Fitting a nanobody to the helices of an Hpt domain

A surface that mixes oily and charged side chains poses a double problem: a binder must cover the hydrophobic groups without burying a charge that has no partner. The target here, an Hpt domain from Eubacteriales, presented such a site, with leucine, phenylalanine and isoleucine set among lysines and arginines on a largely helical face.

Target sequence: MTLEQFYDTIGGDYKKTISRLSSEALVKKFVLKYADDRTCLELADAIESQDWSAAFRAAHTLKGIALNLGFDSLYTVSSELTEVLRGGRPLTDMSLWTAVDAGNANIVRAIGEIDA

Starting nanobody sequence: QVQLQESGGGLVQAGGSLRLSCAASGNNYRFVFMGWYRQAPGKEREFVAGIFIDGSTLYADSVKGRFTISRDNAKNTVYLQMNSLKPEDTAVYYCAVLAINYLDSGELYLYWGQGTQVTVSS

This is the structural model for those sequences.
Amino acid sequence: MTLEQFYDTIGGDYKKTISRLSSEALVKKFVLKYADDRTCLELADAIESQDWSAAFRAAHTLKGIALNLGFDSLYTVSSELTEVLRGGRPLTDMSLWTAVDAGNANIVRAIGEIDA
Amino acid sequence: QVQLQESGGGLVQAGGSLRLSCAASGNNYRFVFMGWYRQAPGKEREFVAGIFIDGSTLYADSVKGRFTISRDNAKNTVYLQMNSLKPEDTAVYYCAVLAINYLDSGELYLYWGQGTQVTVSS
Repeated sequence: MTLEQFYDTIGGDYKKTISRLSSEALVKKFVLKYADDRTCLELADAIESQDWSAAFRAAHTLKGIALNLGFDSLYTVSSELTEVLRGGRPLTDMSLWTAVDAGNANIVRAIGEIDA
Repeated sequence: QVQLQESGGGLVQAGGSLRLSCAASGNNYRFVFMGWYRQAPGKEREFVAGIFIDGSTLYADSVKGRFTISRDNAKNTVYLQMNSLKPEDTAVYYCAVLAINYLDSGELYLYWGQGTQVTVSS
């Protein structure tokens, strides 16, 4: 699929992201590098070990990545998760984490389908 | 807060060379991308060159082969060696960095320098 089709698949904003970074080639390179980003794995590990301060930092980093790369659907759910975890508060409802995890998995899967 | 210090701009004759540098500073930041954009009068800002923390690079087609980007990770400084300069390279050159804060609730954010003028006369 094209980079534009990728953004449609993951619920993102292609045109806004191209405008922000002023280069489709640069956006594509960042998107391809996201597949190797470990932030969502760190978030999963922090939640499992109940390290809520680390979970907050990882969620906040993921939110920032999603914002800068135009991953609007992931940005929405990671932003909500960030606010629930703010101040190192325990996560009591796993539905936000489940949504973040699924959103990340969808993005990583879709990256594998982008034309070379 | 991230601060960017650009230097190395100026006036040069066509065929000449300039070296731009941009030092990024900020406590507890990791600079995952550093690069250069430029804006000529009456034109939109365009990407010139970038380098990732892993050393991989990307160049705009218009500068490929003439410009070389490099970074010093210990100094958080990016350099743009501009050779074989042409009048069409005349622009304000902006440093841009993408940074992660290690210690606080800071987001991953794109920071911009204030720009340095490059003028290439014929």

None of these binders was made or assayed; all structures and binding effects are predictions. Residues are numbered sequentially along each chain, not by an antibody scheme, and belong to the binder unless assigned to the target. Each mutant was built on and compared with the parent, the best design so far.

The first mutant combined Ser56Tyr in CDR2 with Asp104Phe in CDR3. Ser56 had hydrogen-bonded to target Lys33, and Asp104 had grazed target Arg57. In the model, the pair appeared to compromise binding severely. No reliable pose emerged, perhaps because bulky rings had replaced small polar groups beside positive charges.

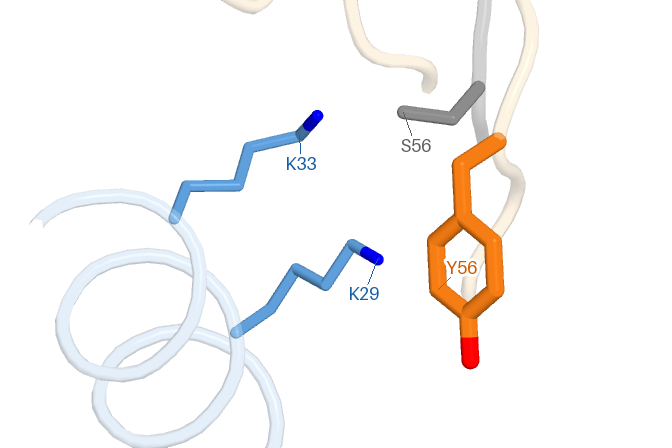
Ser56Tyr is shown with target Lys29 and Lys33, the old side chain in gray, the new in orange and the target residues in blue. Dashes in these pictures mark polar contacts in a single prediction; the text goes by what most predictions agree on, which may be fewer bonds.

Leu58Met and Glu107Met came next. Leu58 in CDR2 had rested on target Ala25 and Leu26, and Glu107 in CDR3 on target His60. These swaps tended to worsen predicted binding. Met58 kept its neighbors and added target Lys29, while Met107 left His60 for target Leu67. Flexible methionines may have reached farther without fitting better.

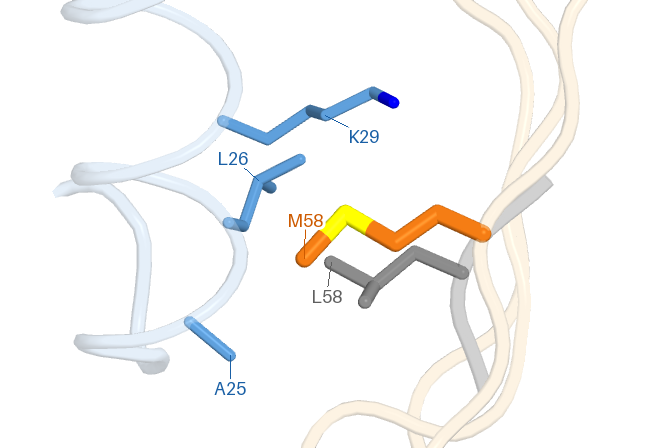
Leu58Met is shown with target Ala25, Leu26 and Lys29.

Phe33Trp enlarged a CDR1 ring that lay against target Leu26 and Phe30, and Leu110Phe enlarged a CDR3 residue that brushed target Leu21 and Asn68. The predicted result was a large loss. The complex could not be modelled with confidence, so crowding was plausible but could not be traced to either swap.

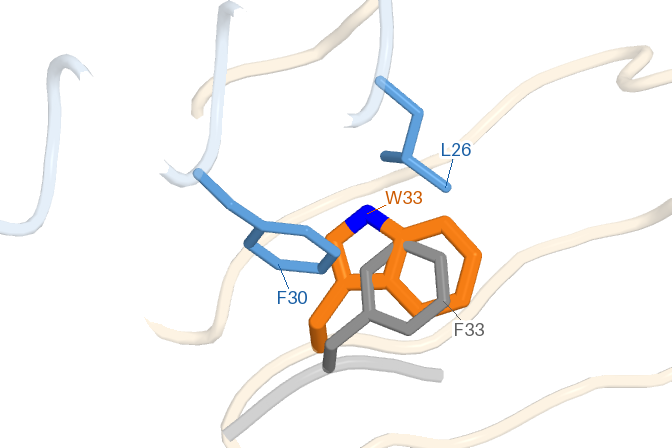
Phe33Trp is shown with target Leu26 and Phe30.

Asp54Ser was paired with Leu110Ile. Asp54 in CDR2 had formed a salt bridge with target Lys33, whereas Leu110 had only skimmed target Leu21 and Asn68. By the calculation, binding appeared to suffer greatly, and no dependable pose was found. Loss of the charge pair was a likely cause, although the altered branching at 110 could also have mattered.

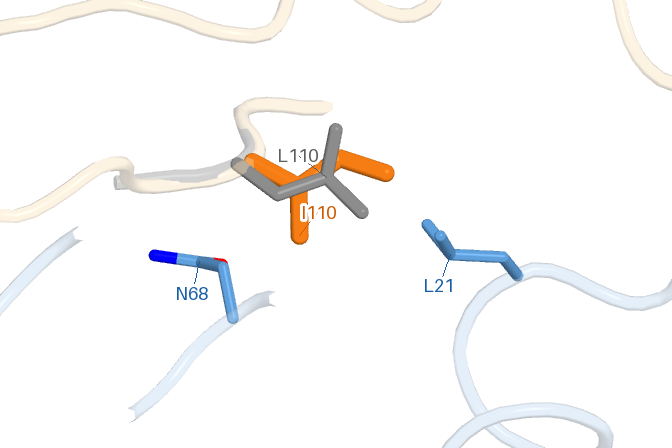
Leu110Ile, overlaid on the parent's pose, is shown with target Leu21 and Asn68.

Asn101Pro and Ser105Glu both fell in CDR3. Asn101 had no lasting target contact, and Ser105 had a backbone hydrogen bond with target His60. This combination tended to weaken modelled binding. Pro101 still had no steady partner, and Glu105 leaned on His60 without the hydrogen bond. Either that loss or a stiffened loop could have been responsible.

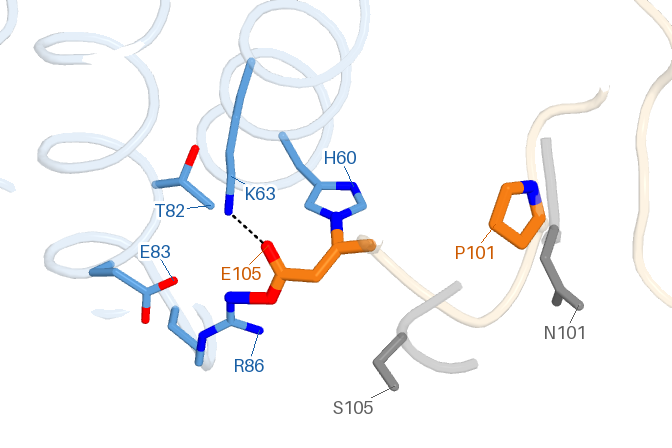
Ser105Glu and Asn101Pro are shown with target His60, Lys63 and Arg86, with the parent overlaid on the mutant's pose.

Phe33Tyr and Glu107Arg altered the ring on target Leu26 and Phe30 and the acid on target His60. The computed verdict was a heavy loss of binding, with no trustworthy pose. A long cation near target Lys63 might have been repelled, though the new hydroxyl at 33 was not examined separately.

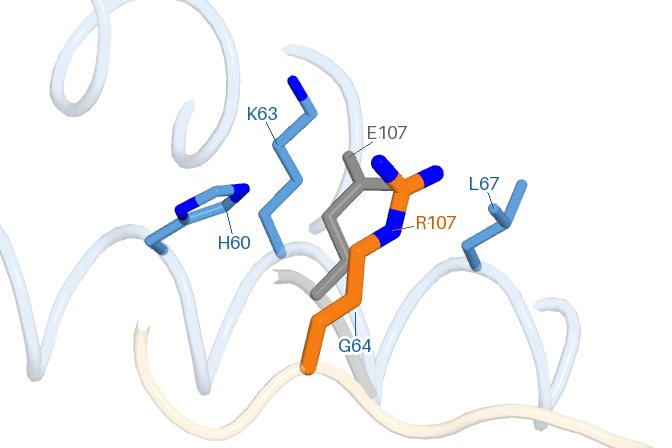
Glu107Arg is shown with target His60, Lys63, Gly64 and Leu67.

Leu58Met, beside target Ala25 and Leu26, returned with Leu108Gly. Leu108 in CDR3 had covered target Gly64 and Ile65 and made a backbone hydrogen bond with target Asn68. In the prediction, these swaps appeared to impair binding. Met58 again reached target Lys29, and Gly108 kept the hydrogen bond but lost the packing. Uncovering that patch probably cost something, although Leu58Met had now featured in two weaker mutants.

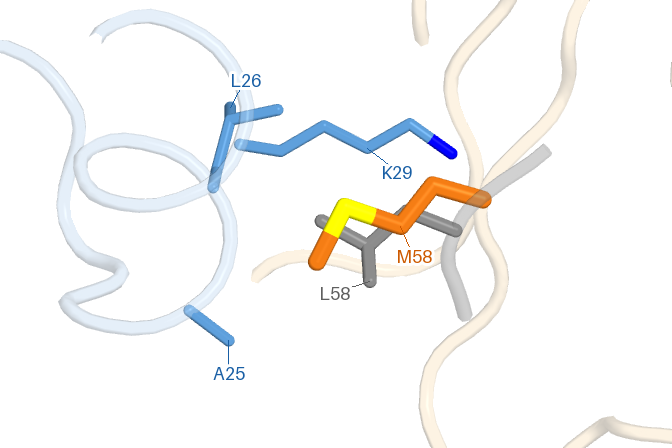
Leu58Met is drawn beside target Ala25, Leu26 and Lys29.

Leu58Asp and Ser105Glu put acids in place of the leucine on target Ala25 and Leu26 and the serine bonded to target His60. Together they tended to worsen predicted binding sharply. No credible pose remained. A carboxylate is costly to bury against hydrocarbon, which may explain why this mutant fared worse than the earlier one carrying Ser105Glu.

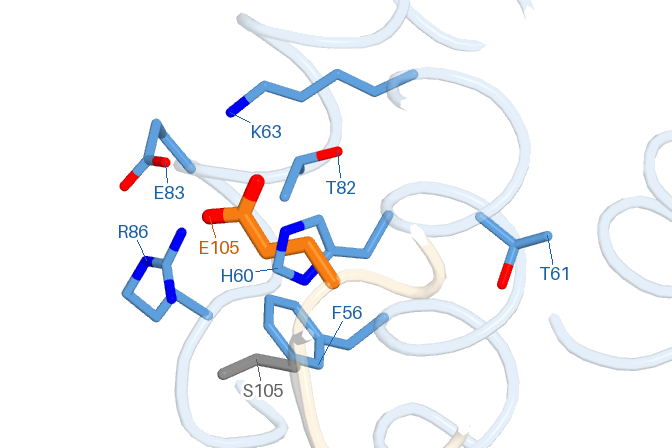
Ser105Glu, overlaid on the parent's pose, is shown with target Phe56, His60, Thr61 and Lys63.

Leu98Ser and Gly106Leu changed CDR3 where Leu98 had pressed on target Phe30 and Gly106 had lightly met target His60. The binding prediction was a large loss, and the pose became uncertain. Serine probably covered the aromatic ring poorly, while leucine may have hindered a turn that needed glycine.

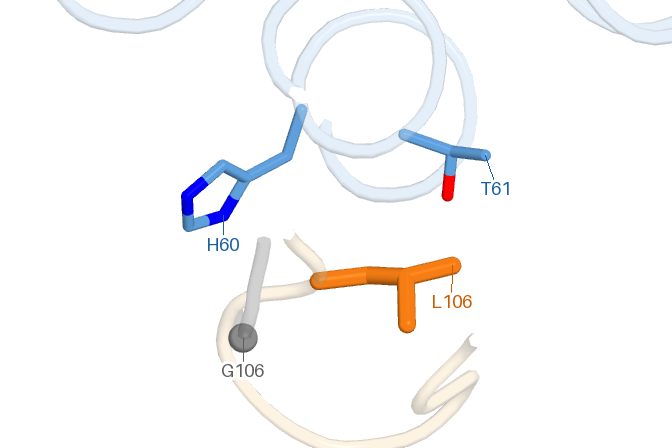
Gly106Leu, overlaid on the parent's pose, is shown with target His60 and Thr61.

Asp54His and Gly106Phe replaced the salt-bridge partner of target Lys33 and the glycine near target His60. As modelled, they appeared to damage binding badly, leaving no convincing pose. Both positions had now figured in two severe losses, which suggested, without isolating either, a need for charge at 54 and smallness at 106.

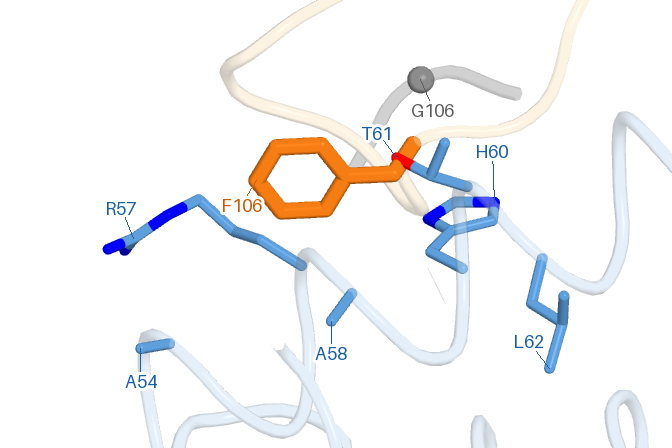
Gly106Phe, overlaid on the parent's pose, is shown with target Arg57, His60 and Thr61.

Val32Tyr was combined with Glu107Gly. Val32 in CDR1 had lacked a steady target contact, and Glu107 had lain against target His60. This pair tended to improve predicted binding, and the mutant became the parent. Tyr32 just reached target Asp37 and Thr61, and Gly107 only grazed His60. Such faint contacts did not explain the gain, though glycine may have let CDR3 settle closer to the helix.

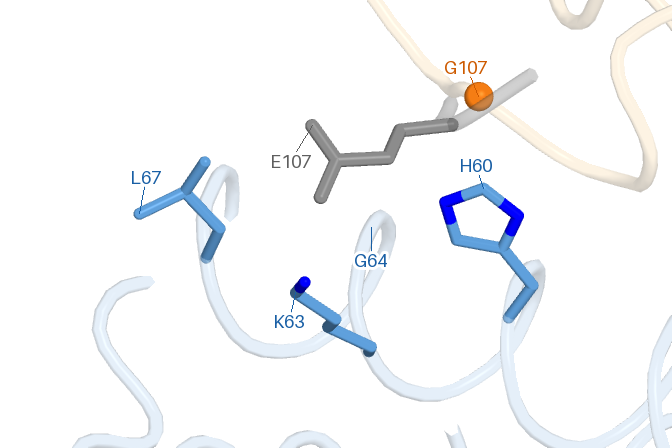
Glu107Gly is shown with target His60, Lys63, Gly64 and Leu67.

Leu98Met and Leu103Asp followed. In this parent, Leu98 touched target Phe30 and Asn68, while Leu103 in CDR3 had no consistent partner. The computed result was a large gain in binding, and both swaps were carried forward. Met98 kept the same neighbors, and Asp103 made no steady contact. Elsewhere, framework Tyr37 gained packing against target Leu21, Ser105 lost contact with target Phe56, and Leu108 lost its backbone bond to target Asn68. The contacts gave no clear explanation; methionine may have fitted better, or aspartate may have suited an exposed position near a basic surface.

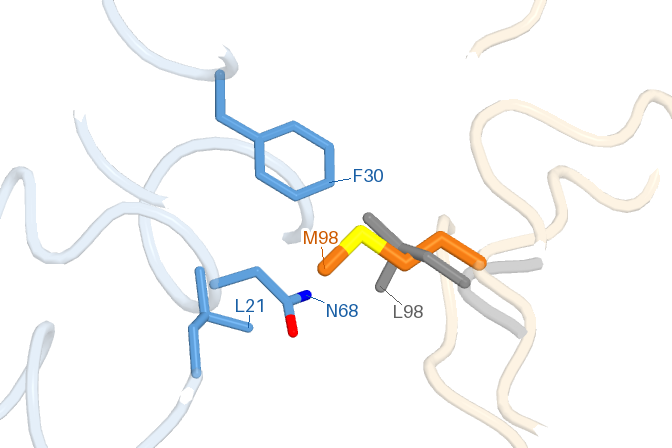
Leu98Met is shown with target Leu21, Phe30 and Asn68.

Ser56Asp and Leu108Ala replaced the serine bonded to target Lys33 and the leucine over target Gly64 and Ile65. In the model, they appeared to boost binding, and both joined the parent. Asp56 lay against target Lys29 and Lys33 and formed salt bridges with both. Ala108 still covered Gly64 and Ile65, as glycine had not, although Ile100 lost contact with target Thr61. The new charge pairs were the likeliest benefit, with a methyl group apparently sufficient at 108.

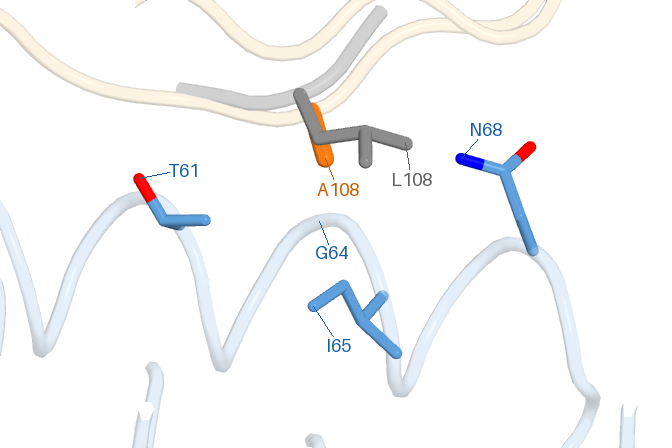
Leu108Ala is shown with target Thr61, Gly64, Ile65 and Asn68.

Ser105Glu and Gly107Ser changed residues that now made backbone hydrogen bonds with target His60 and Thr61, respectively. The pair tended to reduce predicted binding greatly. Glu105 kept its bond and Gly106 gained one to His60, but Ser107 merely brushed His60 and Thr61. Even a small side chain at 107 may have prevented close approach, though Glu105 remained a suspect.

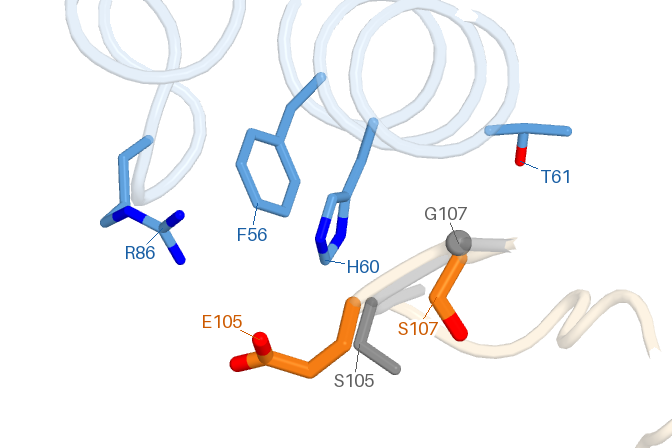
Ser105Glu and Gly107Ser are shown with target Phe56, His60, Thr61 and Arg86.

Gly106Arg and Gly107Trp replaced adjacent glycines, the first skimming target Arg57, His60 and Thr61 and the second bonded to Thr61. The predicted effect on binding was a steep loss. Arg106 only grazed His60, while Trp107 spread across target His60, Lys63, Gly64 and Leu67 without the backbone bond. Added side-chain contact apparently could not substitute for a closely fitted main chain.

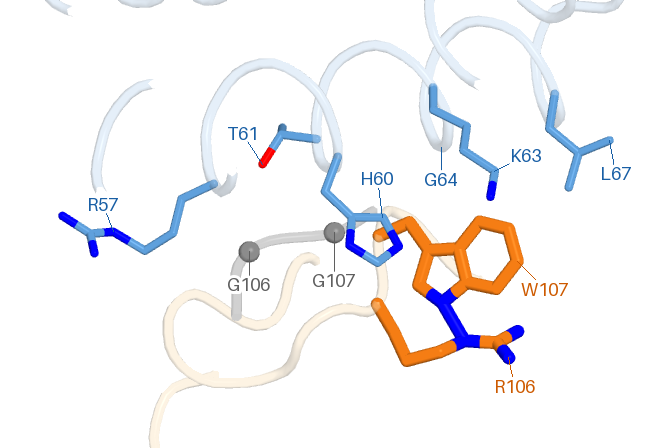
Gly107Trp and Gly106Arg are shown with target Arg57, His60, Thr61, Lys63, Gly64 and Leu67.

Phe33Tyr was next joined by Phe52Met in CDR2. Both phenylalanines had rested on target Leu26 and Phe30, and Phe52 also on target Lys29 and Lys33. By the calculation, the swaps appeared to compromise binding severely. Tyr33 retained its contacts, but Met52 lost Leu26 and Lys29. Packing also disappeared between Tyr37 and target Leu21 and between Ala108 and target Ile65. A thin methionine probably could not fill the space of a broad ring.

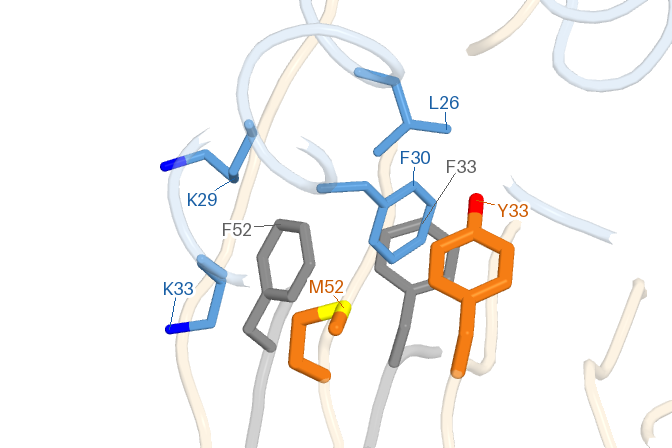
Phe52Met and Phe33Tyr are shown with target Leu26, Lys29, Phe30 and Lys33.

Phe33Tyr, over target Leu26 and Phe30, was then paired with Leu58Ile, where leucine now touched target Ala25, Leu26 and Lys29. These swaps tended to leave predicted binding about the same, and the parent was retained. Both residues kept their partners, although Tyr37 lost its hydrogen bond and packing with target Leu21. This tolerance of Tyr33 pointed to Phe52Met as the main fault in the preceding mutant.

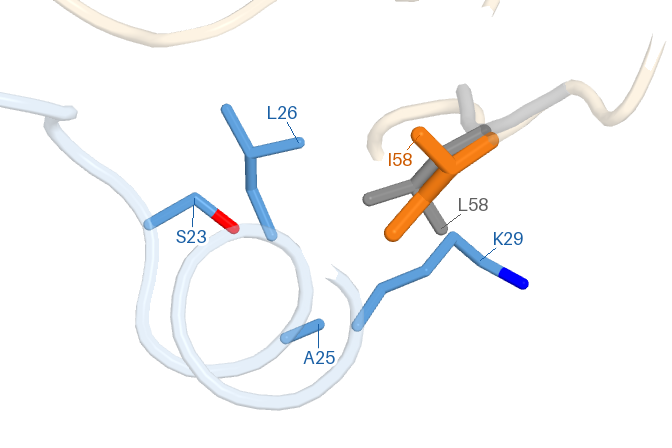
Leu58Ile is shown with target Ser23, Ala25, Leu26 and Lys29.

Phe33Trp and Asp103Asn changed the ring on target Leu26 and Phe30 and an aspartate that now grazed target Arg57. The binding prediction was essentially no change, so the parent stayed. Both new residues preserved those contacts, suggesting that a charge at 103 was dispensable. The tolerance of Trp33 also cast suspicion on Leu110Phe in the third mutant, although that mutant had a different parent.

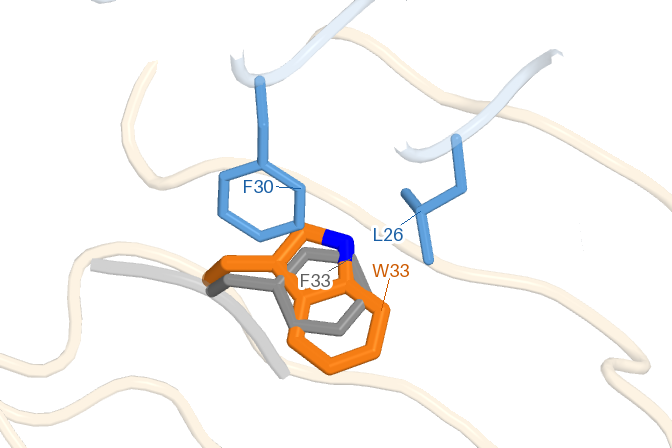
Phe33Trp is drawn beside target Leu26 and Phe30.

The best design overall carried Val32Tyr, Ser56Asp, Leu98Met, Leu103Asp, Glu107Gly and Leu108Ala. It was predicted to bind far better than the starting nanobody, with a confidently modelled interface.

Final sequence: QVQLQESGGGLVQAGGSLRLSCAASGNNYRFYFMGWYRQAPGKEREFVAGIFIDGDTLYADSVKGRFTISRDNAKNTVYLQMNSLKPEDTAVYYCAVMAINYDDSGGAYLYWGQGTQVTVSS

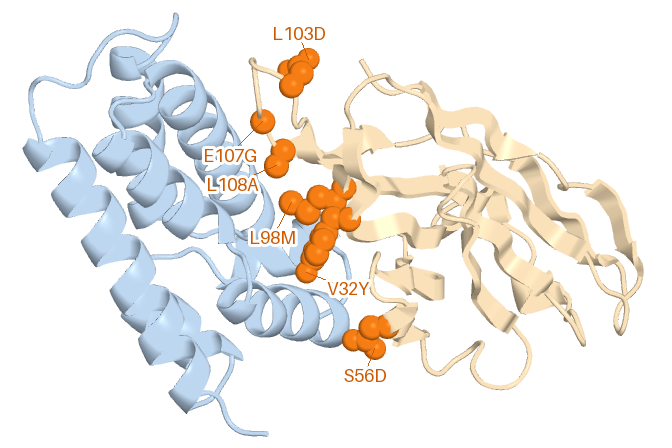
The whole final complex is shown with the target in pale blue, the binder in pale orange and the side chains that differ from the start as orange spheres.

For this target, the predictions favored a hydrophobic cover over target Leu26 and Phe30, built from Phe52, an aromatic ring at 33, leucine or isoleucine at 58, and Met98. In the final model, Tyr32 extended that cover against target Phe30 and Lys33, while framework Tyr37 and Phe47 held the stretch from target Leu21 to Leu26. Acids were favored at the basic rim, where Asp54 and Asp56 engaged the target lysines and Asp104 paired with target Arg57. Along the helix bearing target His60, the preference was for a compact CDR3, with Ser105 and Gly107 making backbone hydrogen bonds, glycine between them, alanine at 108 and a polar residue at 103.

Because swaps came in pairs, the cautions remain inferences. The predictions argued against removing the rim acids, thinning the ring at 52, putting polar groups at 58 or 98, disturbing Leu110, stripping the side chain from 108, or adding bulk at 105 through 107.